Biochemist: We have a nanobody designed against a thioesterase superfamily protein from Flavobacteriaceae.

The target sequence is: MGTFKLELKLRIDWGDLDMYRHVNNLSFMRFMQSGRVNLWEATGLHKMYAEKNKGAMLVATHCDFKKALYYPGSAIVKTRIAEVGNKSFKIEHHIFDDQNQLCALGNDVSVFYDFSENKTLPIPEDLREILSRY

The starting nanobody is: QWQLVESGGGLVQAGGSLRLSCTASGFTVSKYVIGWYRQTAGNEREWVAFIIGDDFKIYADSVKGRFTISRDNAKNTVYLQMNSLKPEDTAVYYCAAGRPGGSFDSWGQGTPVTVSS

Modelled complex:
């Protein structure tokens, strides 16, 4: 998987910093969450949840911190689909600073879920095709 | 109030087995994402295994084929059967449960596992 089709530029604020003026680990998780929401909107998963009560459920997440982020500045979050299984898919996030240096690598596992029946579902073929483009 | 209580950790020799248990109160384990993270000294917590719905299971690559997650709904309990343990599996193991689409809402206090060579 070579390219990222989705990108967000997020402002770093004072609330994102620890006492040493580094962006804290919780803020990196928030940045990844923004990347996920952007992907949900781009693929229509957000709309499926709103209309059909079916969508992505985050199962597991991990962040590997490479380099500190600082204020003032931005976190540039790039998000892609790394793998699509039968009921699950893996999401990859790369987080960069304003100088395009890699600061964190994030990985998520999500499943396609029916929130009305509280069960996992196979990914529908039309959704699978959409996910394959990201 | 949601509570998770882990048990089953301890000292074991490499190649051995342990079964961890996570008993929930205040919610029904079958309705949520529930499973295990682990934390080695000086590192962030990493996910290990999770179970959702009617036995959908996901494992980290490092434990696939050696660990098995399972659920007993009558006991409101999730298990992690850890076989062929390696010194690299030494960590504090945390049970975690989360609501759909969110971060994990509840964590246990952790159960230490030490695998000696």
């Amino acid at each position: 998987m070579g390219t990222f089709k989705l990108e967000l530029k997020l402002r770093i604020d004072w609330g994102d910093l620890d006492m040493y003026r580094h962006v804290n680990n919780l803020s990196f998780m928030r940045f990844m969450q923004s990347g996920r929401v952007n992907l949900w909107e781009a693929t229509g998963l957000h709309k499926m949840y709103a209309e059909k009560n079916k969508g992505a459920m985050l199962v597991a997440t991990h962040c590997d911190f490479k380099k500190a982020l600082y204020y003032p500045g931005s976190a540039i979050v790039k998000t892609r689909i790394a793998e699509v299984g039968n009921k699950s898919f893996k999401i990859e996030h790369h987080i960069f600073d304003d100088q395009n240096q890699l600061c964190a690598l994030g990985n998520d596992v999500s499943v396609f879920y029916d929130f009305s029946e509280n069960k996992t579902l196979p990914i529908p073929e039309d959704l699978r095709e959409i996910l394959s483009r990201y | 109030q949601w509570q998770l209580v882990e048990s089953g950790g301890g000292l074991v020799q490499a190649g051995g087995s342990l079964r961890l248990s996570c008993t929930a109160s205040g919610f029904t384990v079958s309705k949520y994402v529930i499973g295990w993270y682990r934390q080695t000294a000086g590192n962030e917590r990493e996910w290990v295994a999770f179970i959702i719905g009617d036995d959908f299971k996901i494992y980290a690559d490092s434990v696939k084929g050696r660990f098995t997650i399972s659920r007993d709904n009558a006991k409101n309990t999730v298990y992690l059967q850890m076989n062929s343990l390696k010194p690299e599996d030494t960590a504090v193991y945390y049970c975690a449960a989360g609501r759909p689409g969110g971060s994990f809402d509840s964590w246990g206090q952790g159960t230490p596992v030490t695998v000696s060579s």

How does it sit on the target?

Structural biologist: It lies mainly across the target's strands. Numbering each chain sequentially, without an antibody scheme, CDR2 puts F50 on target V59 and A60, with I52, F56 and I58 extending the patch. V33 of CDR1 meets target M57 and V59, and P100 of CDR3 meets target F115. In the framework, W47 rests on target A60 and V109, while E44 hydrogen-bonds to target N25 and touches F65. All structures and binding outcomes here are computed, and none has been checked by experiment.

Biochemist: Call the best design so far the incumbent, and take each change to be made on it. What does F50→W do?

Structural biologist: F50 lies against target V59 and A60. Tryptophan is predicted to impair binding, so the starting design stays. The variant has no reliable pose, but the larger ring may fit poorly over those small side chains.

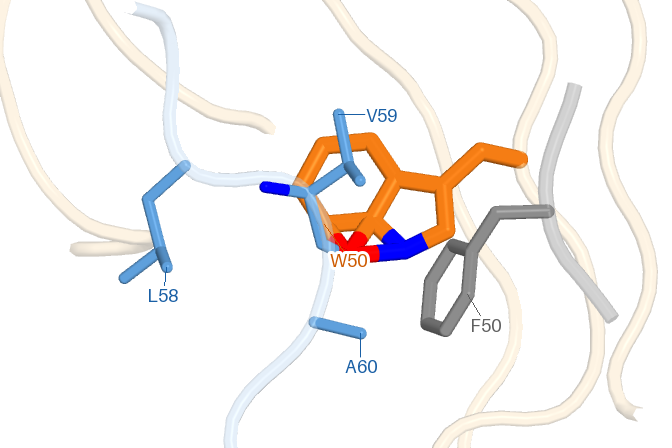
F50→W is shown with the old side chain in gray, the new one in orange, and target L58, V59 and A60 in blue. These views use one predicted model apiece and draw its polar contacts as dashes; the text follows the consensus of the predictions, so the two can differ.

Biochemist: And F56→V?

Structural biologist: F56 spans target K87, S88, V111 and T120. This change is predicted to impair binding and is dropped. Where valine would sit is uncertain, though it is probably too short to cover what the ring covers.

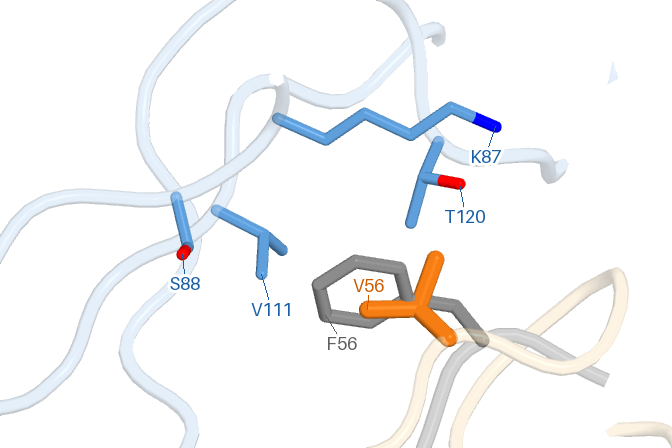
F56→V is shown with target K87, S88, V111 and T120.

Biochemist: What about V33→Y in CDR1?

Structural biologist: V33 touches target M57 and V59. With tyrosine, binding is predicted to stay about the same, and the incumbent keeps valine. There is no dependable pose to show how the ring would be accommodated.

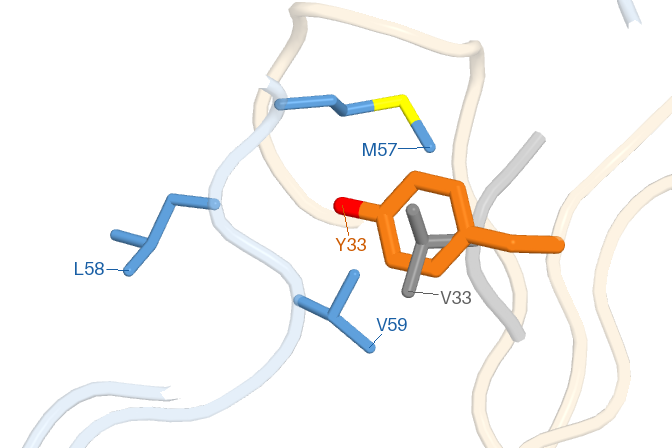
V33→Y appears beside target M57, L58 and V59.

Biochemist: How does I58→W fare?

Structural biologist: The binder's I58 rests on target V59 and V109. Replacing it with tryptophan is predicted to impair binding, so isoleucine remains. The new contacts are unresolved, but I suspect the two valines suit a compact aliphatic partner better than a rigid ring.

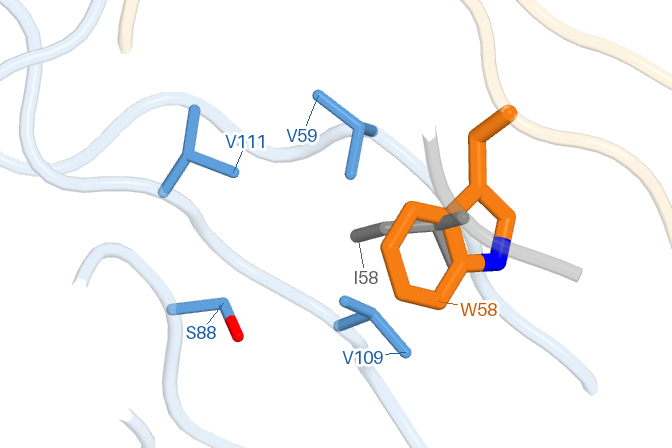
I58→W is drawn with target V59, S88, V109 and V111.

Biochemist: What happens with G98→R in CDR3?

Structural biologist: G98 has no consistent contact with the target. Arginine is predicted to improve binding greatly, and this variant becomes the incumbent. R98 hydrogen-bonds to the backbone of target L58 and V59, and binder P100 gains a contact with target Y113. Arginine is long and ends in several hydrogen-bond donors, so it plausibly reaches backbone carbonyls and anchors the loop beside the hydrophobic patch.

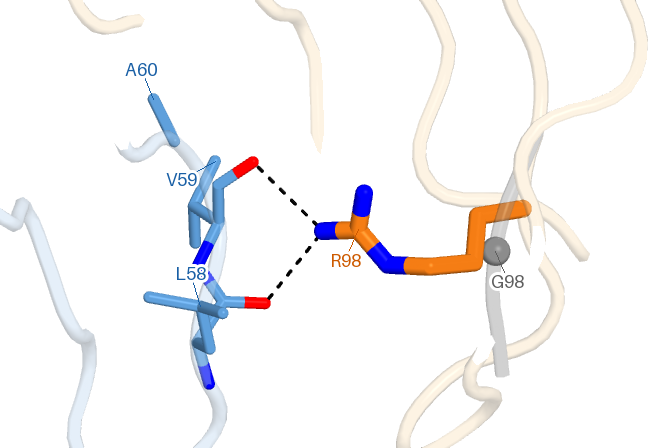
G98→R is shown with target L58, V59 and A60.

Biochemist: And F104→D, further along that loop?

Structural biologist: F104 makes no lasting target contact. The change is predicted to improve binding, so D104 joins R98 in the incumbent. Aspartate does not engage the target either, and binder E44 loses its contact with target F65. The contacts don't explain the gain.

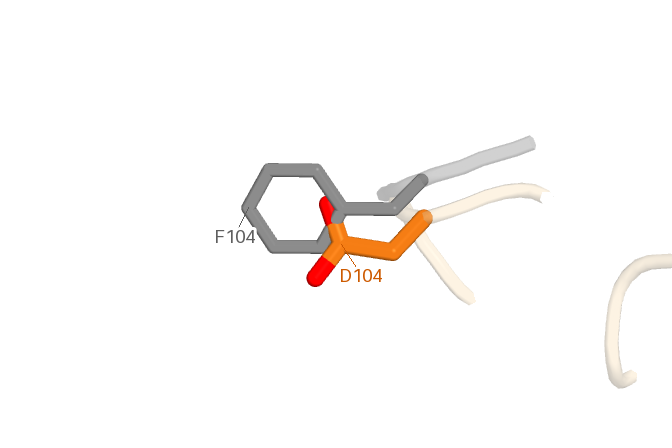
F104→D is shown with no target residue near enough to draw.

Biochemist: What does F56→I do on that background?

Structural biologist: The phenylalanine still covers target K87, S88, V111 and T120. Isoleucine is predicted to impair binding severely and is not kept. The variant cannot be placed with confidence. Taken with valine, it suggests that hydrophobicity alone is insufficient and that the broad, flat ring matters.

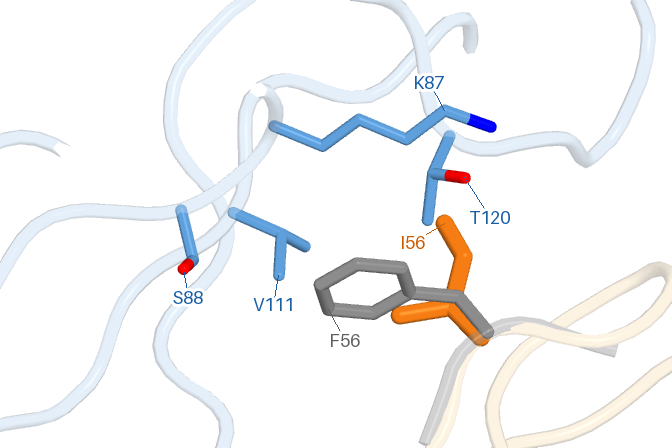
F56→I is shown with the variant laid onto the earlier design's pose, beside target K87, S88, V111 and T120.

Biochemist: How about I58→H?

Structural biologist: That replaces the isoleucine lying on target V59 and V109. It is predicted to impair binding greatly, and the incumbent stands. No trustworthy pose emerges. Like tryptophan, histidine brings a ring with polar nitrogen, probably a poor match for two valines.

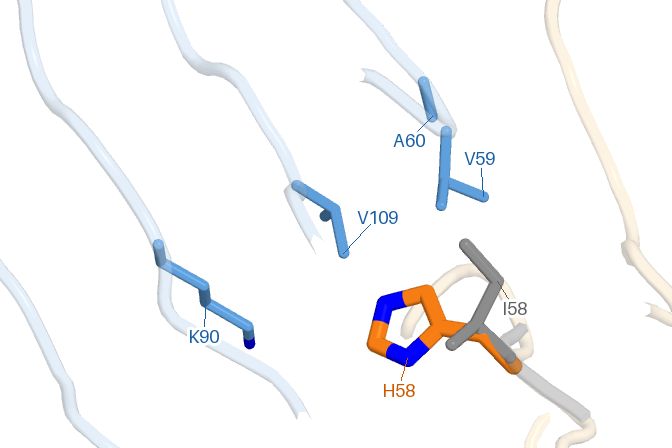
I58→H appears with target V59, A60, K90 and V109.

Biochemist: And V33→Y, now with R98 and D104 present?

Structural biologist: In this incumbent, V33 touches only target M57. Here tyrosine is predicted to impair binding sharply, so valine stays. Without a reliable pose I can only speculate that, once R98 anchors the nearby target strand, there is less freedom to accommodate a ring. A change that looks neutral in one design need not be neutral in another.

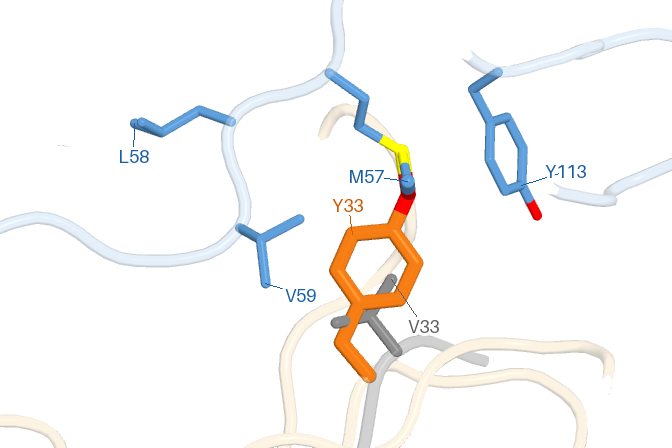
V33→Y is drawn with target M57, L58, V59 and Y113.

Biochemist: What comes of R98→Q?

Structural biologist: R98 hydrogen-bonds to the main chain of target L58 and V59. Glutamine is predicted to impair binding by a wide margin, so arginine is retained. The variant's placement is uncertain. Glutamine can donate hydrogen bonds too, but it is shorter and uncharged, and may be unable to reproduce arginine's.

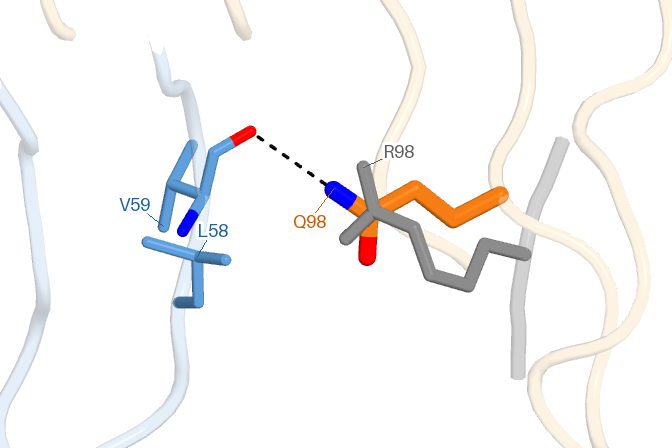
R98→Q is shown beside target L58 and V59.

Biochemist: And F56→K?

Structural biologist: The ring being replaced sits against target K87, S88, V111 and T120. Lysine is predicted to impair binding heavily, and F56 stays. No pose is convincing, but this fits the idea that the site needs a flat ring. A positive charge near target K87 could add to the cost.

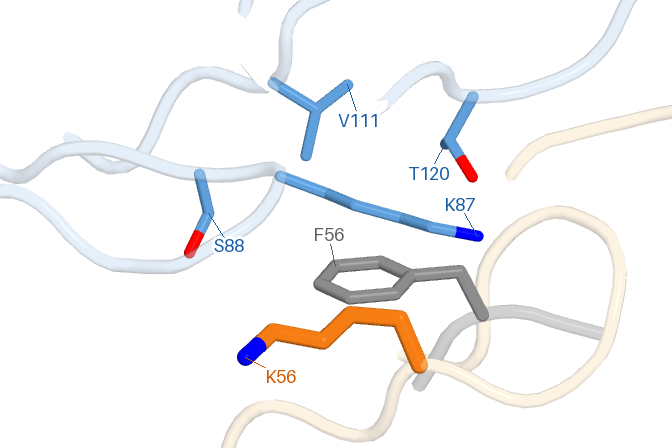
F56→K appears with target K87, S88, V111 and T120.

Biochemist: What about P100→A?

Structural biologist: P100 leans on target Y113 and F115. The change is predicted to impair binding, so proline is kept. Alanine only grazes target M57 and F115. Elsewhere, binder V33, E44 and I52 pick up target V59, F65 and M57 respectively, while binder F56 loses target S88. Those gains apparently cannot replace proline, whose ring sits well against aromatic side chains and may also stiffen the loop.

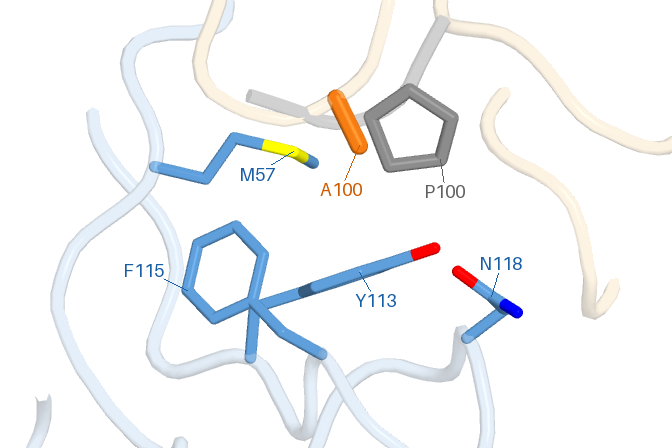
P100→A is drawn with target M57, Y113, F115 and N118.

Biochemist: How does R98→L fare?

Structural biologist: It removes the arginine bonded to the backbone of target L58 and V59. That is predicted to impair binding greatly, leaving the incumbent in place. The new contacts cannot be assigned, but leucine's side chain forms no hydrogen bonds. Together with glutamine, it suggests that filling the space is not enough without arginine's reach and charged donor group.

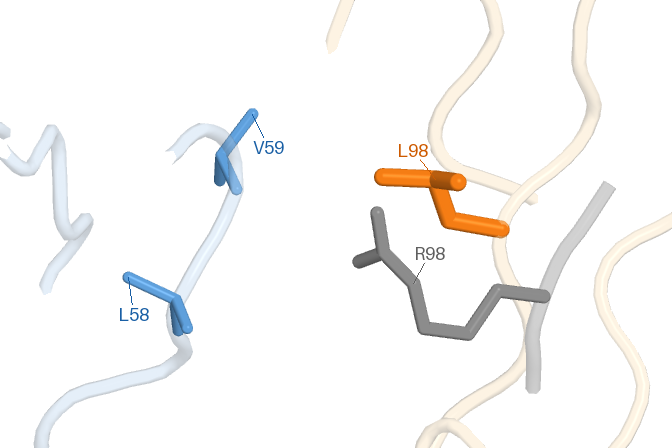
R98→L is shown with target L58 and V59.

Biochemist: What does D54→W do in CDR2?

Structural biologist: In the incumbent, D54 lies against target K119. Tryptophan is predicted to impair binding severely and is discarded. Its position is unclear, though a small acidic residue probably suits the neighboring lysine better than a bulky ring does.

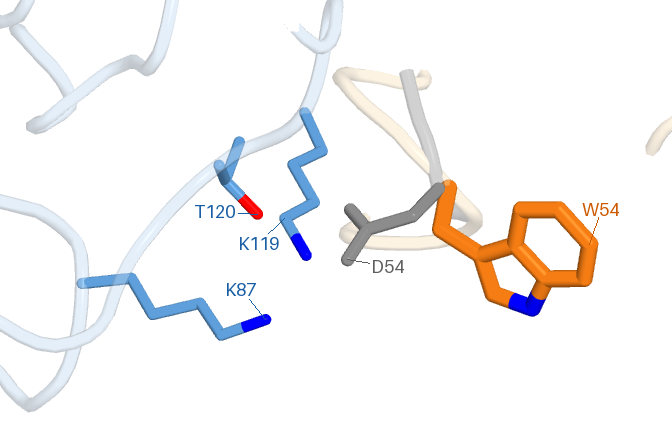
D54→W is shown with the variant superimposed on the earlier design's pose, beside target K87, K119 and T120.

Biochemist: And I52→L?

Structural biologist: At this point I52 contacts target V59, Y113 and T120. Leucine is predicted to improve binding, and the variant becomes the incumbent. L52 keeps target V59 and Y113 and trades T120 for M57. Binder D54 now touches target T120 and hydrogen-bonds to its backbone, while binder P100 loses target F115. Moving the side chain's branch point outward may let leucine settle toward the methionine and leave room for the aspartate.

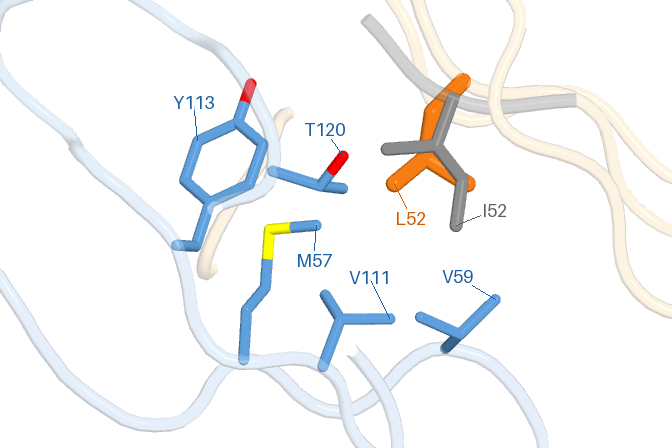
I52→L appears with target M57, V59, V111, Y113 and T120.

Biochemist: What about R99→Y?

Structural biologist: R99 has no persistent contact with the target. Tyrosine is predicted to improve binding and is carried forward. Y99 has no persistent contact either, so the interface offers no direct explanation.

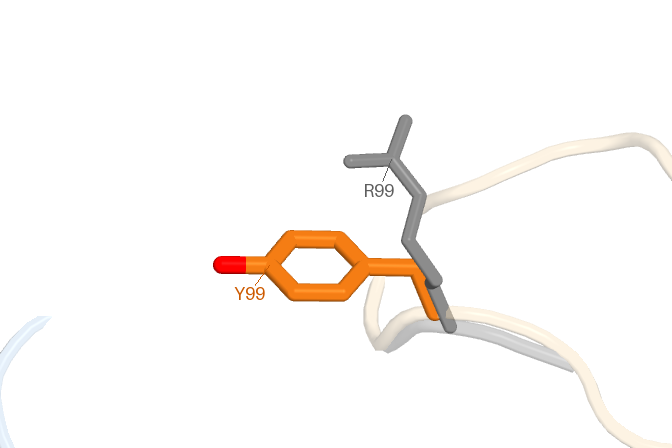
R99→Y is shown with no target residue close enough to include.

Biochemist: Which design is best overall?

Structural biologist: The one carrying I52→L/G98→R/R99→Y/F104→D. Together these changes are predicted to improve binding greatly over the start, and the interface is modelled with confidence.

Its sequence is: QWQLVESGGGLVQAGGSLRLSCTASGFTVSKYVIGWYRQTAGNEREWVAFILGDDFKIYADSVKGRFTISRDNAKNTVYLQMNSLKPEDTAVYYCAARYPGGSDDSWGQGTPVTVSS

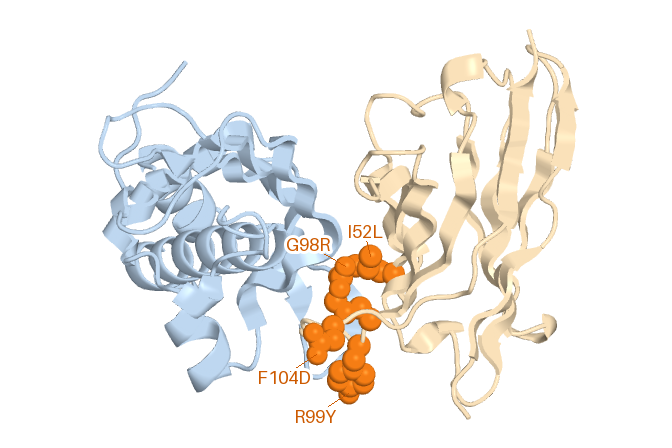
The whole final complex is shown with the target in pale blue, the binder in pale orange, and the side chains that differ from the start as orange spheres.

Biochemist: So what does this target want from a binder?

Structural biologist: The predictions favor close hydrophobic cover of target M57, V59, A60, V109, V111 and Y113, secured by hydrogen bonds to the target's backbone. On the binder, that means arginine at 98 for the backbone of target L58 and V59, and aspartate at 54, which ends up against target K119 and bonded to both the backbone and side chain of T120. The cover is best supplied by phenylalanines at 50 and 56, leucine at 52, isoleucine at 58, a small valine at 33 and proline at 100.

The binder's W47 and E44 also make contacts, and its K64 sits near the like charge of target K90, but no variant tests those positions. Tyrosine at binder position 99 and aspartate at 104 are favored for reasons the contacts don't reveal.

As for what to avoid in the binder, the predictions argue against tryptophan at 50 or 54, tryptophan or histidine at 58, and tyrosine at 33 once R98 and D104 are present. They also disfavor giving up the proline at 100 and, more strongly, the aromatic ring at 56 or the arginine at 98.